# Sequence changes in a nanobody against a YkuS family protein

The target was a YkuS family protein from Bacillota, possibly a single domain of it. Its site combined a helical face, an exposed strand and the loop between them.

Target sequence: MKRKVVVENILTPHIDYLKSHGYDVYTLYKNYNLQNIVSDEYEAIVVSGLDQLGINQAEFNKPNATIIEAKGLTPEEVHSIIENRSNLKS

Starting nanobody: ELQLVESGGGLVQAGGSLTVSCAASGDIRDIFVMGWSRQAPGKERELVAEILILGRTNYADTVKGRFTISRDNAKNTLYLQMNSLKPEDTAMYYCAARTVTISGGRRYHWGQGTQVTVSG

Predicted starting complex, target first:
Amino acid sequence: MKRKVVVENILTPHIDYLKSHGYDVYTLYKNYNLQNIVSDEYEAIVVSGLDQLGINQAEFNKPNATIIEAKGLTPEEVHSIIENRSNLKS
Amino acid sequence: ELQLVESGGGLVQAGGSLTVSCAASGDIRDIFVMGWSRQAPGKERELVAEILILGRTNYADTVKGRFTISRDNAKNTLYLQMNSLKPEDTAMYYCAARTVTISGGRRYHWGQGTQVTVSG
Repeated sequence: MKRKVVVENILTPHIDYLKSHGYDVYTLYKNYNLQNIVSDEYEAIVVSGLDQLGINQAEFNKPNATIIEAKGLTPEEVHSIIENRSNLKS
Repeated sequence: ELQLVESGGGLVQAGGSLTVSCAASGDIRDIFVMGWSRQAPGKERELVAEILILGRTNYADTVKGRFTISRDNAKNTLYLQMNSLKPEDTAMYYCAARTVTISGGRRYHWGQGTQVTVSG
């Protein structure tokens, strides 16, 4: 079973990188309900910045998935964060 | 919870060198950026240097070539080596960490700071 991530649609380099590294990438668009797609089946939710999500930060206080702000991060760096969080390489 | 404790500040002569340290403890697995910011009296806090999860670094133009950020992952300790210090480097130096948003909902964490004073 492929590892699943949600990535904001504007992060094309990150989407492409994660797909090429074995992830099943689901695209996040504007005006979406994060609560409906934030479930324990996704390893991470990658967004350009939490400031865009503003009032919904409390909804992620106890998510089953890691939320990563990709602003200022390369696709490789985002990939490393996901890998460190999920398996610790042990 | 994530905690950051700075040390190593002090008084140093212009042209001298000083290393400040930041020990991280608690929920350190969520950290993907660590860095140093500084605040001089009457000025706004400014980013000095940061180091990302894969080792890429960024520096403020005012410190490039003089300051070096590094991290010892085994000790969970961040360092800032400051060389060729100038009086305008005088400030409270704060360690900062940026985390994924799971830990308490907070994405930025700060230490209490360590004072660096450079006399001419």

Residues are numbered sequentially along each chain, not by an antibody scheme. All structures and outcomes here were computed, not measured.

In the starting model, the binder's CDR1 placed R29 against target L88 and F32 against target L73 and I81, while D30 formed a salt bridge with target R85. In CDR2, L52, I53 and L54 covered the helix around target E77, which paired with binder R56. CDR3 lay along the target strand from T66 to E69. This was the first working design, the best so far, against which variants were compared.

## 1. R29→L/L52→N/L54→M

With R29→L/L52→N/L54→M, the binder was predicted to underperform the working design by a wide margin. Binder L52 had rested on target L73 and E77, and L54 on target E76, E77 and S80. The variant could not be placed reliably. A polar asparagine may have suited that packing poorly, but the replacements could not be judged separately.

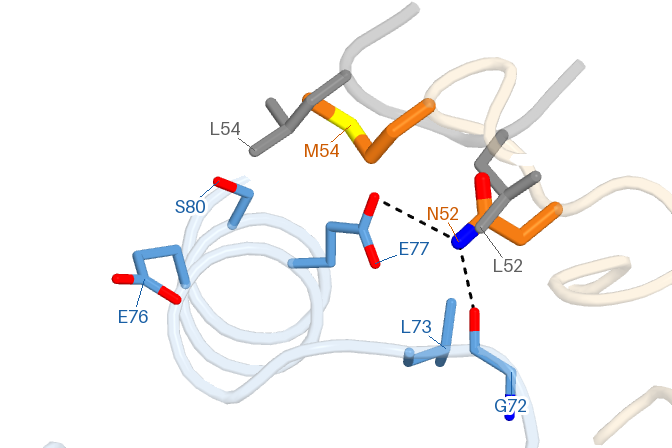
L52→N and L54→M near target L73, E76, E77 and S80, with old side chains gray, new ones orange and target residues blue. The close-ups each come from a single predicted structure, whose polar contacts are dashed; a bond that most other predictions lack is treated as absent in the text.

## 2. I102→Q

Benchmarked against the working design, I102→Q ranked about equally for predicted binding. In CDR3, isoleucine had leaned on target T66, whereas glutamine only grazed A65 and R85. Binder T101 and G105 gained contacts with target Q57, while L52 lost target L73. Gains and losses may have cancelled, and the replacement was not kept.

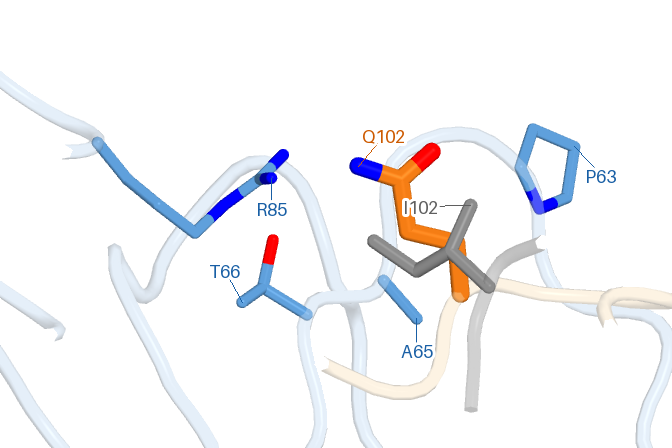
I102→Q beside target A65, T66 and R85.

## 3. S103→T

Upon S103→T, the complex was predicted to form about as readily. This CDR3 serine had no consistent partner, and threonine, larger by a methyl group, reached target F60. The added contact brought no clear benefit, so the working design stood.

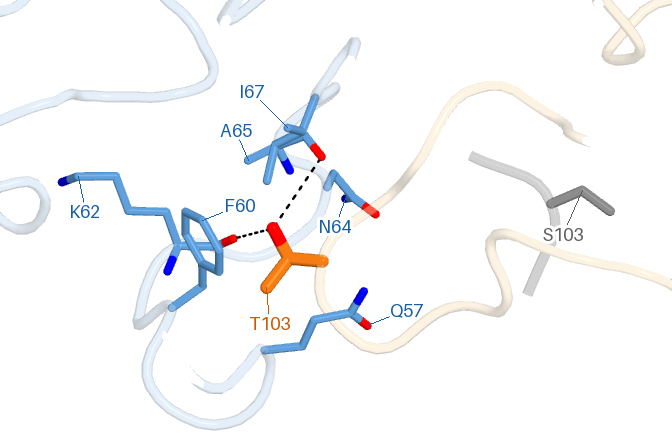
S103→T near target Q57, F60 and I67, with the old binder overlaid on the new pose.

## 4. F32→V/L52→H/L54→Y

In the model, F32→V/L52→H/L54→Y appeared strongly unfavorable to binding. No dependable pose emerged. Valine offered less surface to cover target L73 and I81 than binder F32 had, and two CDR2 leucines became more polar rings. Any of these could have spoiled the fit against the helix.

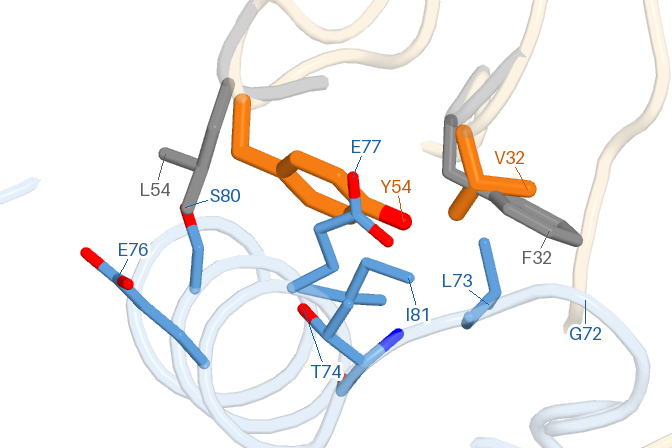
L54→Y and F32→V overlaid on the earlier pose, near target L73, E77, S80 and I81.

## 5. L54→I/R56→S/G104→R

The L54→I/R56→S/G104→R binder underperformed the working design in the prediction. Binder R56 had formed a salt bridge with target E77 and a hydrogen bond to the backbone of G72, which a short, neutral serine would struggle to replace. That was a plausible cost, but the new pose was uncertain, and the reshaped side chain at 54 or the added bulk at 104 could also have mattered.

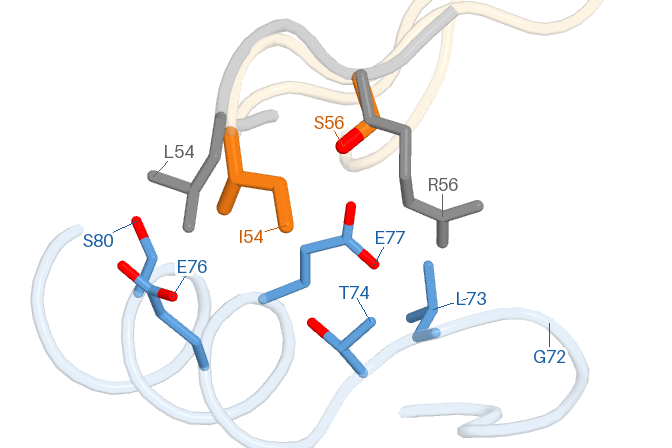
L54→I and R56→S overlaid on the earlier pose, near target G72, E76, E77 and S80.

## 6. V100→M

Compared with the working design, V100→M ranked higher for predicted binding. Valine had sat against target T66. The longer, flexible methionine reached the hydrophobic target I68, and its backbone hydrogen-bonded to target R85.

The pose shifted too. The backbone of binder T101 bonded to target R85, and that of I102 to target T66 and the I67 backbone. Binder D30 lost its salt bridge, and F32 and L52 lost some packing, so closer pairing with the strand apparently outweighed those losses. This became the working design.

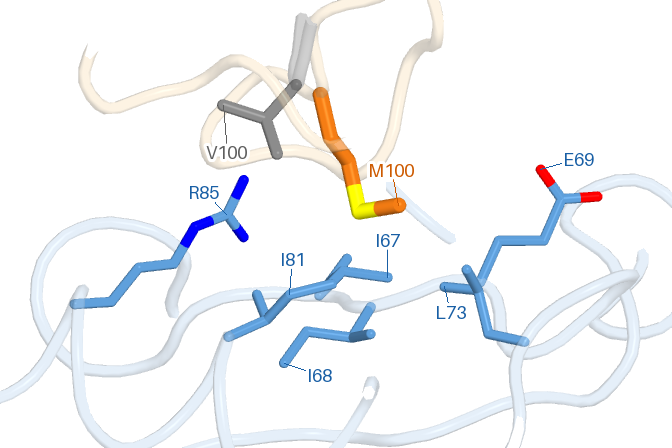
V100→M near target I68, E69 and R85, with the old binder overlaid on the new pose.

## 7. I53→Y/R56→Y/M100→R

Upon I53→Y/R56→Y/M100→R, the complex was expected to form far less readily. The model gave no trustworthy placement. Binder I53 had only skimmed the helix, but R56 had supplied the charge opposite target E77, and M100 had covered target I68. Removing that charge while putting another beside a hydrophobic residue may both have hurt.

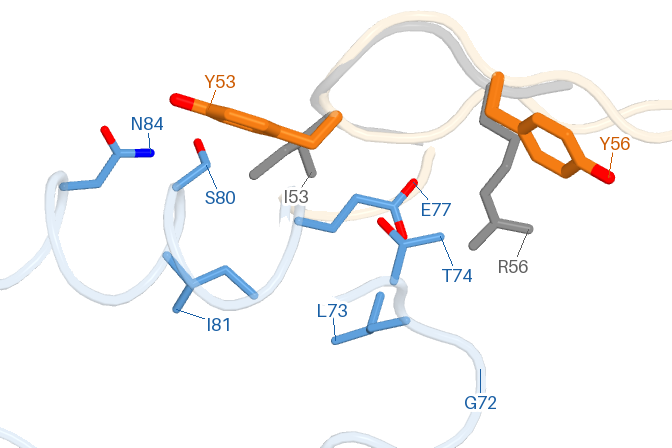
R56→Y and I53→Y overlaid on the earlier pose, near target G72, T74, E77 and I81.

## 8. F32→Y/I102→L/G104→R

Placed in the working design, F32→Y/I102→L/G104→R was unfavorable to predicted binding. Binder Y32 kept target L73 and added I81, and the pose moved, restoring the salt bridge from binder D30. However, positions 102 and 104 lost their backbone bonds to target I67, and 100 and 101 lost theirs to target R85. This roughly reversed the trade in variant 6, again suggesting that strand pairing mattered more.

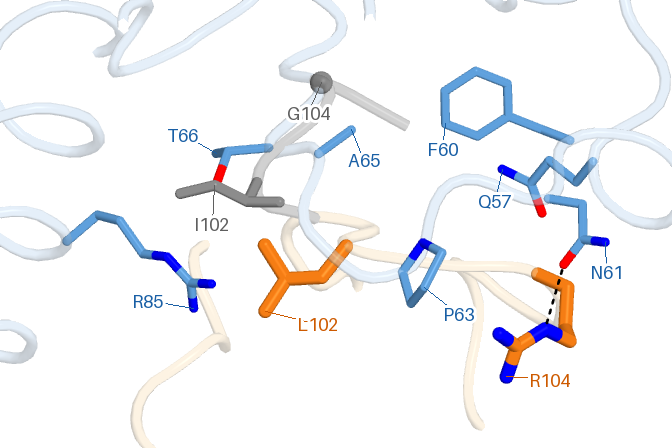
I102→L and G104→R near target P63, A65 and T66, with the old binder overlaid on the new pose.

## 9. T101→D/G105→R

With T101→D/G105→R, the binder was predicted to outperform the working design. Binder G105 had merely brushed target L50, whereas the long arginine hydrogen-bonded to target Q57. Binder D101 kept the backbone bond to target R85, whose positive charge may also have suited aspartate. Elsewhere, binder I53 gained packing against target I81, and M100 against target E69. Both replacements were carried forward, their separate contributions unknown.

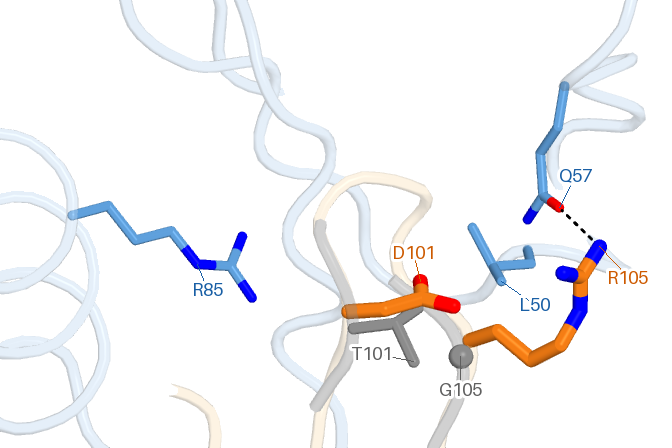
T101→D and G105→R with target L50, Q57 and R85.

## 10. L52→F/M100→V

Against the working design, L52→F/M100→V ranked lower for computed binding. Binder F52 added contact with target L73, but V100 gave up target I68 and E69, retaining only its backbone bond to R85. Binder I53 also lost its packing on the helix. Given variant 6, the shorter side chain at 100 was the likelier cause.

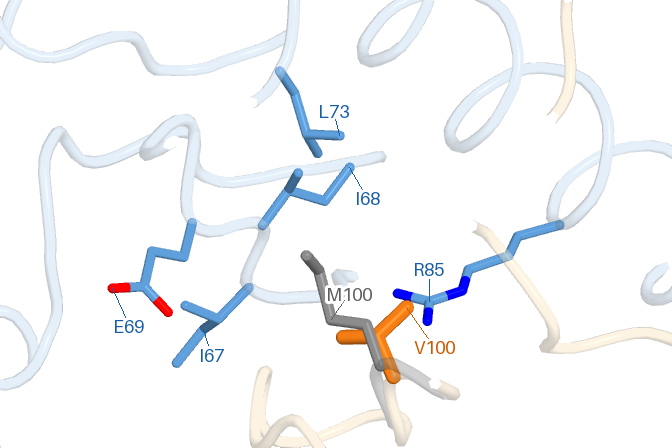
M100→V beside target I68, E69 and R85.

## 11. M100→K/D101→Q

Upon M100→K/D101→Q, the modelled complex formed far less readily. No reliable pose remained to explain why. Lysine resembles methionine in length but is charged, and glutamine lacks aspartate's negative charge. The more positive loop may have been a poor match for target I68 and R85.

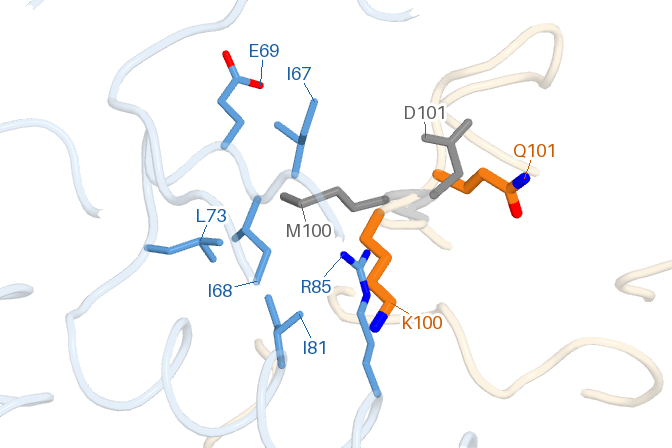
M100→K and D101→Q overlaid on the earlier pose, near target I68, E69 and R85.

## 12. L54→Y

On its own, L54→Y appeared highly unfavorable to predicted binding. Leucine had fitted against target E76, E77 and S80, and with tyrosine the binder found no convincing position. The large, rigid ring probably fitted this part of the helix badly, which may also help explain variant 4.

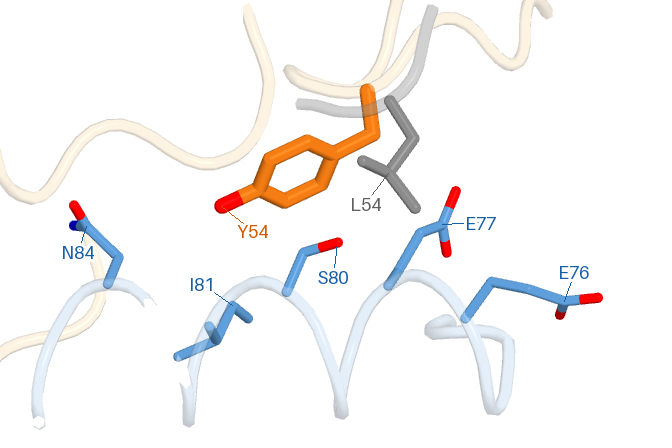
L54→Y beside target E76, E77 and S80.

## 13. R29→L/R105→S

The R29→L/R105→S binder was computed to fall far short of the working design. Binder L29 still lay against target L88, but S105 lost the hydrogen bond to target Q57, hardly reaching it. That suggested a need for length at 105, although R29→L had also featured in variant 1 and could have shared the blame.

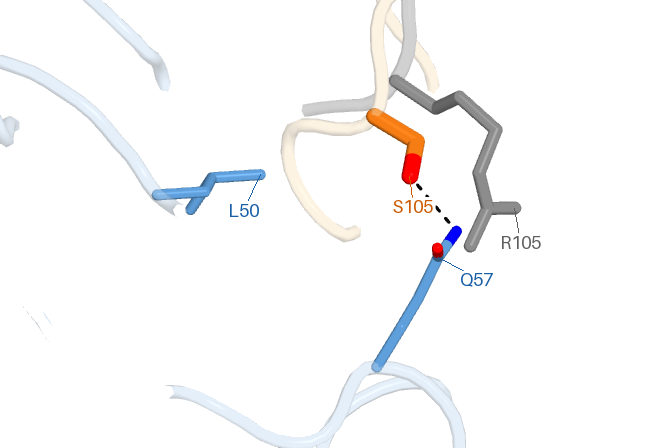
R105→S with target L50 and Q57.

## 14. I102→Q

Benchmarked against the current working design, I102→Q again ranked about equally for predicted binding. Glutamine preserved the backbone bonds to target T66 and I67 and added a side-chain hydrogen bond to T66. This position seemed to act mainly through its backbone, and isoleucine stayed.

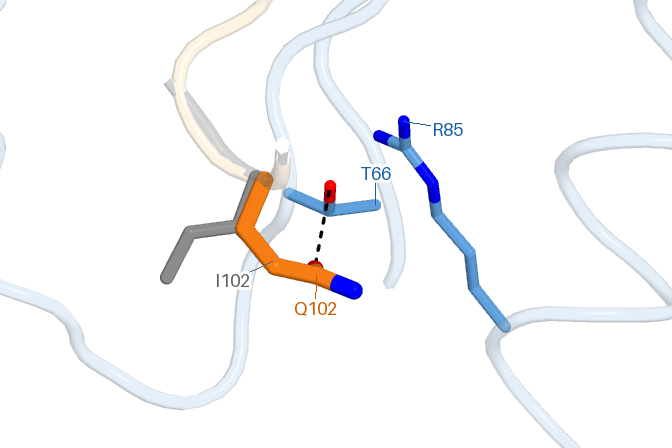
I102→Q with target T66 and R85.

## 15. G104→W

Upon G104→W, the complex was predicted to form much less readily. Binder G104 had paired backbone to backbone with target I67, and the variant could not be positioned with confidence. Glycine permits close approaches and unusual turns, either of which tryptophan may have prevented. Both variants with arginine here had also fared worse.

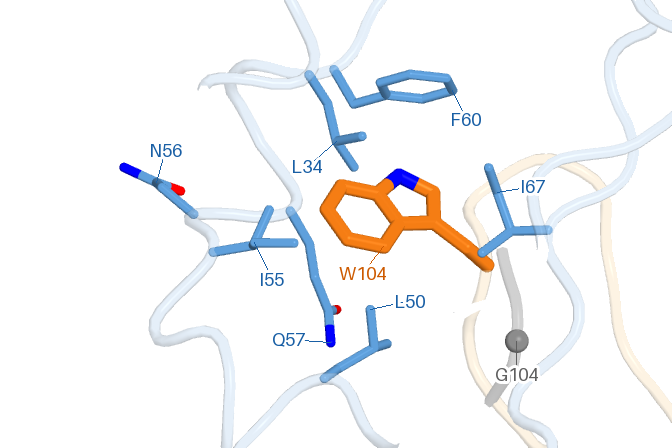
G104→W among target L50, Q57, F60 and I67.

## 16. V33→S/L52→F/S103→T

In the working design, V33→S/L52→F/S103→T was favorable to predicted binding. The broader ring of binder F52 covered target L73 as well as E77, though binder I53 lost its contact with E77. Position 33 in CDR1 still had no steady partner, and T103, like serine, only grazed target L50, Q57 and I67.

F52 made the visible gain, but it had also been part of the lower-ranked variant 10 and was never tried alone, so the contacts did not settle the credit. All three replacements were kept.

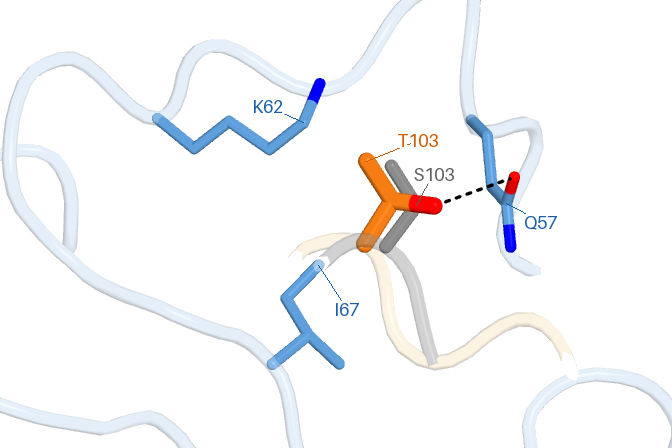
S103→T near target Q57, K62 and I67.

## The final design

Variant 16 was the best overall, carrying V33→S/L52→F/V100→M/T101→D/S103→T/G105→R relative to the start. It ranked far above the starting nanobody for predicted binding, with moderate confidence in the modelled interface.

Final sequence: ELQLVESGGGLVQAGGSLTVSCAASGDIRDIFSMGWSRQAPGKERELVAEIFILGRTNYADTVKGRFTISRDNAKNTLYLQMNSLKPEDTAMYYCAARTMDITGRRRYHWGQGTQVTVSG

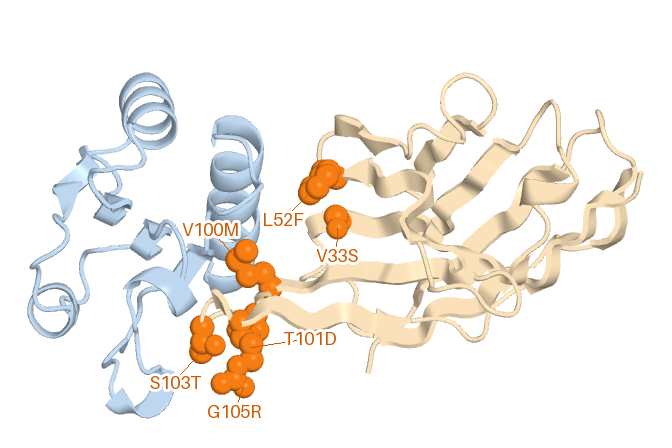
The final complex, with the target pale blue, the binder pale orange and side chains that differ from the start as orange spheres.

## What this target wants

Along the strand, the predictions favored a CDR3 whose backbone paired with target I67 through positions 102 and 104 and bonded to target R85 through 100 and 101. Methionine at 100, reaching target I68, was the only gain traced to a single replacement. Position 102 accepted isoleucine or glutamine, while 104 did best as glycine. Binder D101 and R105 were favored as a pair, facing target R85 and Q57, and binder R106 formed a salt bridge with target E69.

On the helix and adjoining loop, the predictions favored hydrophobic packing from binder F32, F52, I53 and L54, with R56 opposite target E77. They argued most directly against tyrosine at 54 and tryptophan at 104. On the weaker evidence of combined replacements, they also discouraged a positive charge at 100, polar residues at 52, and removing the arginines at 29, 56 or 105.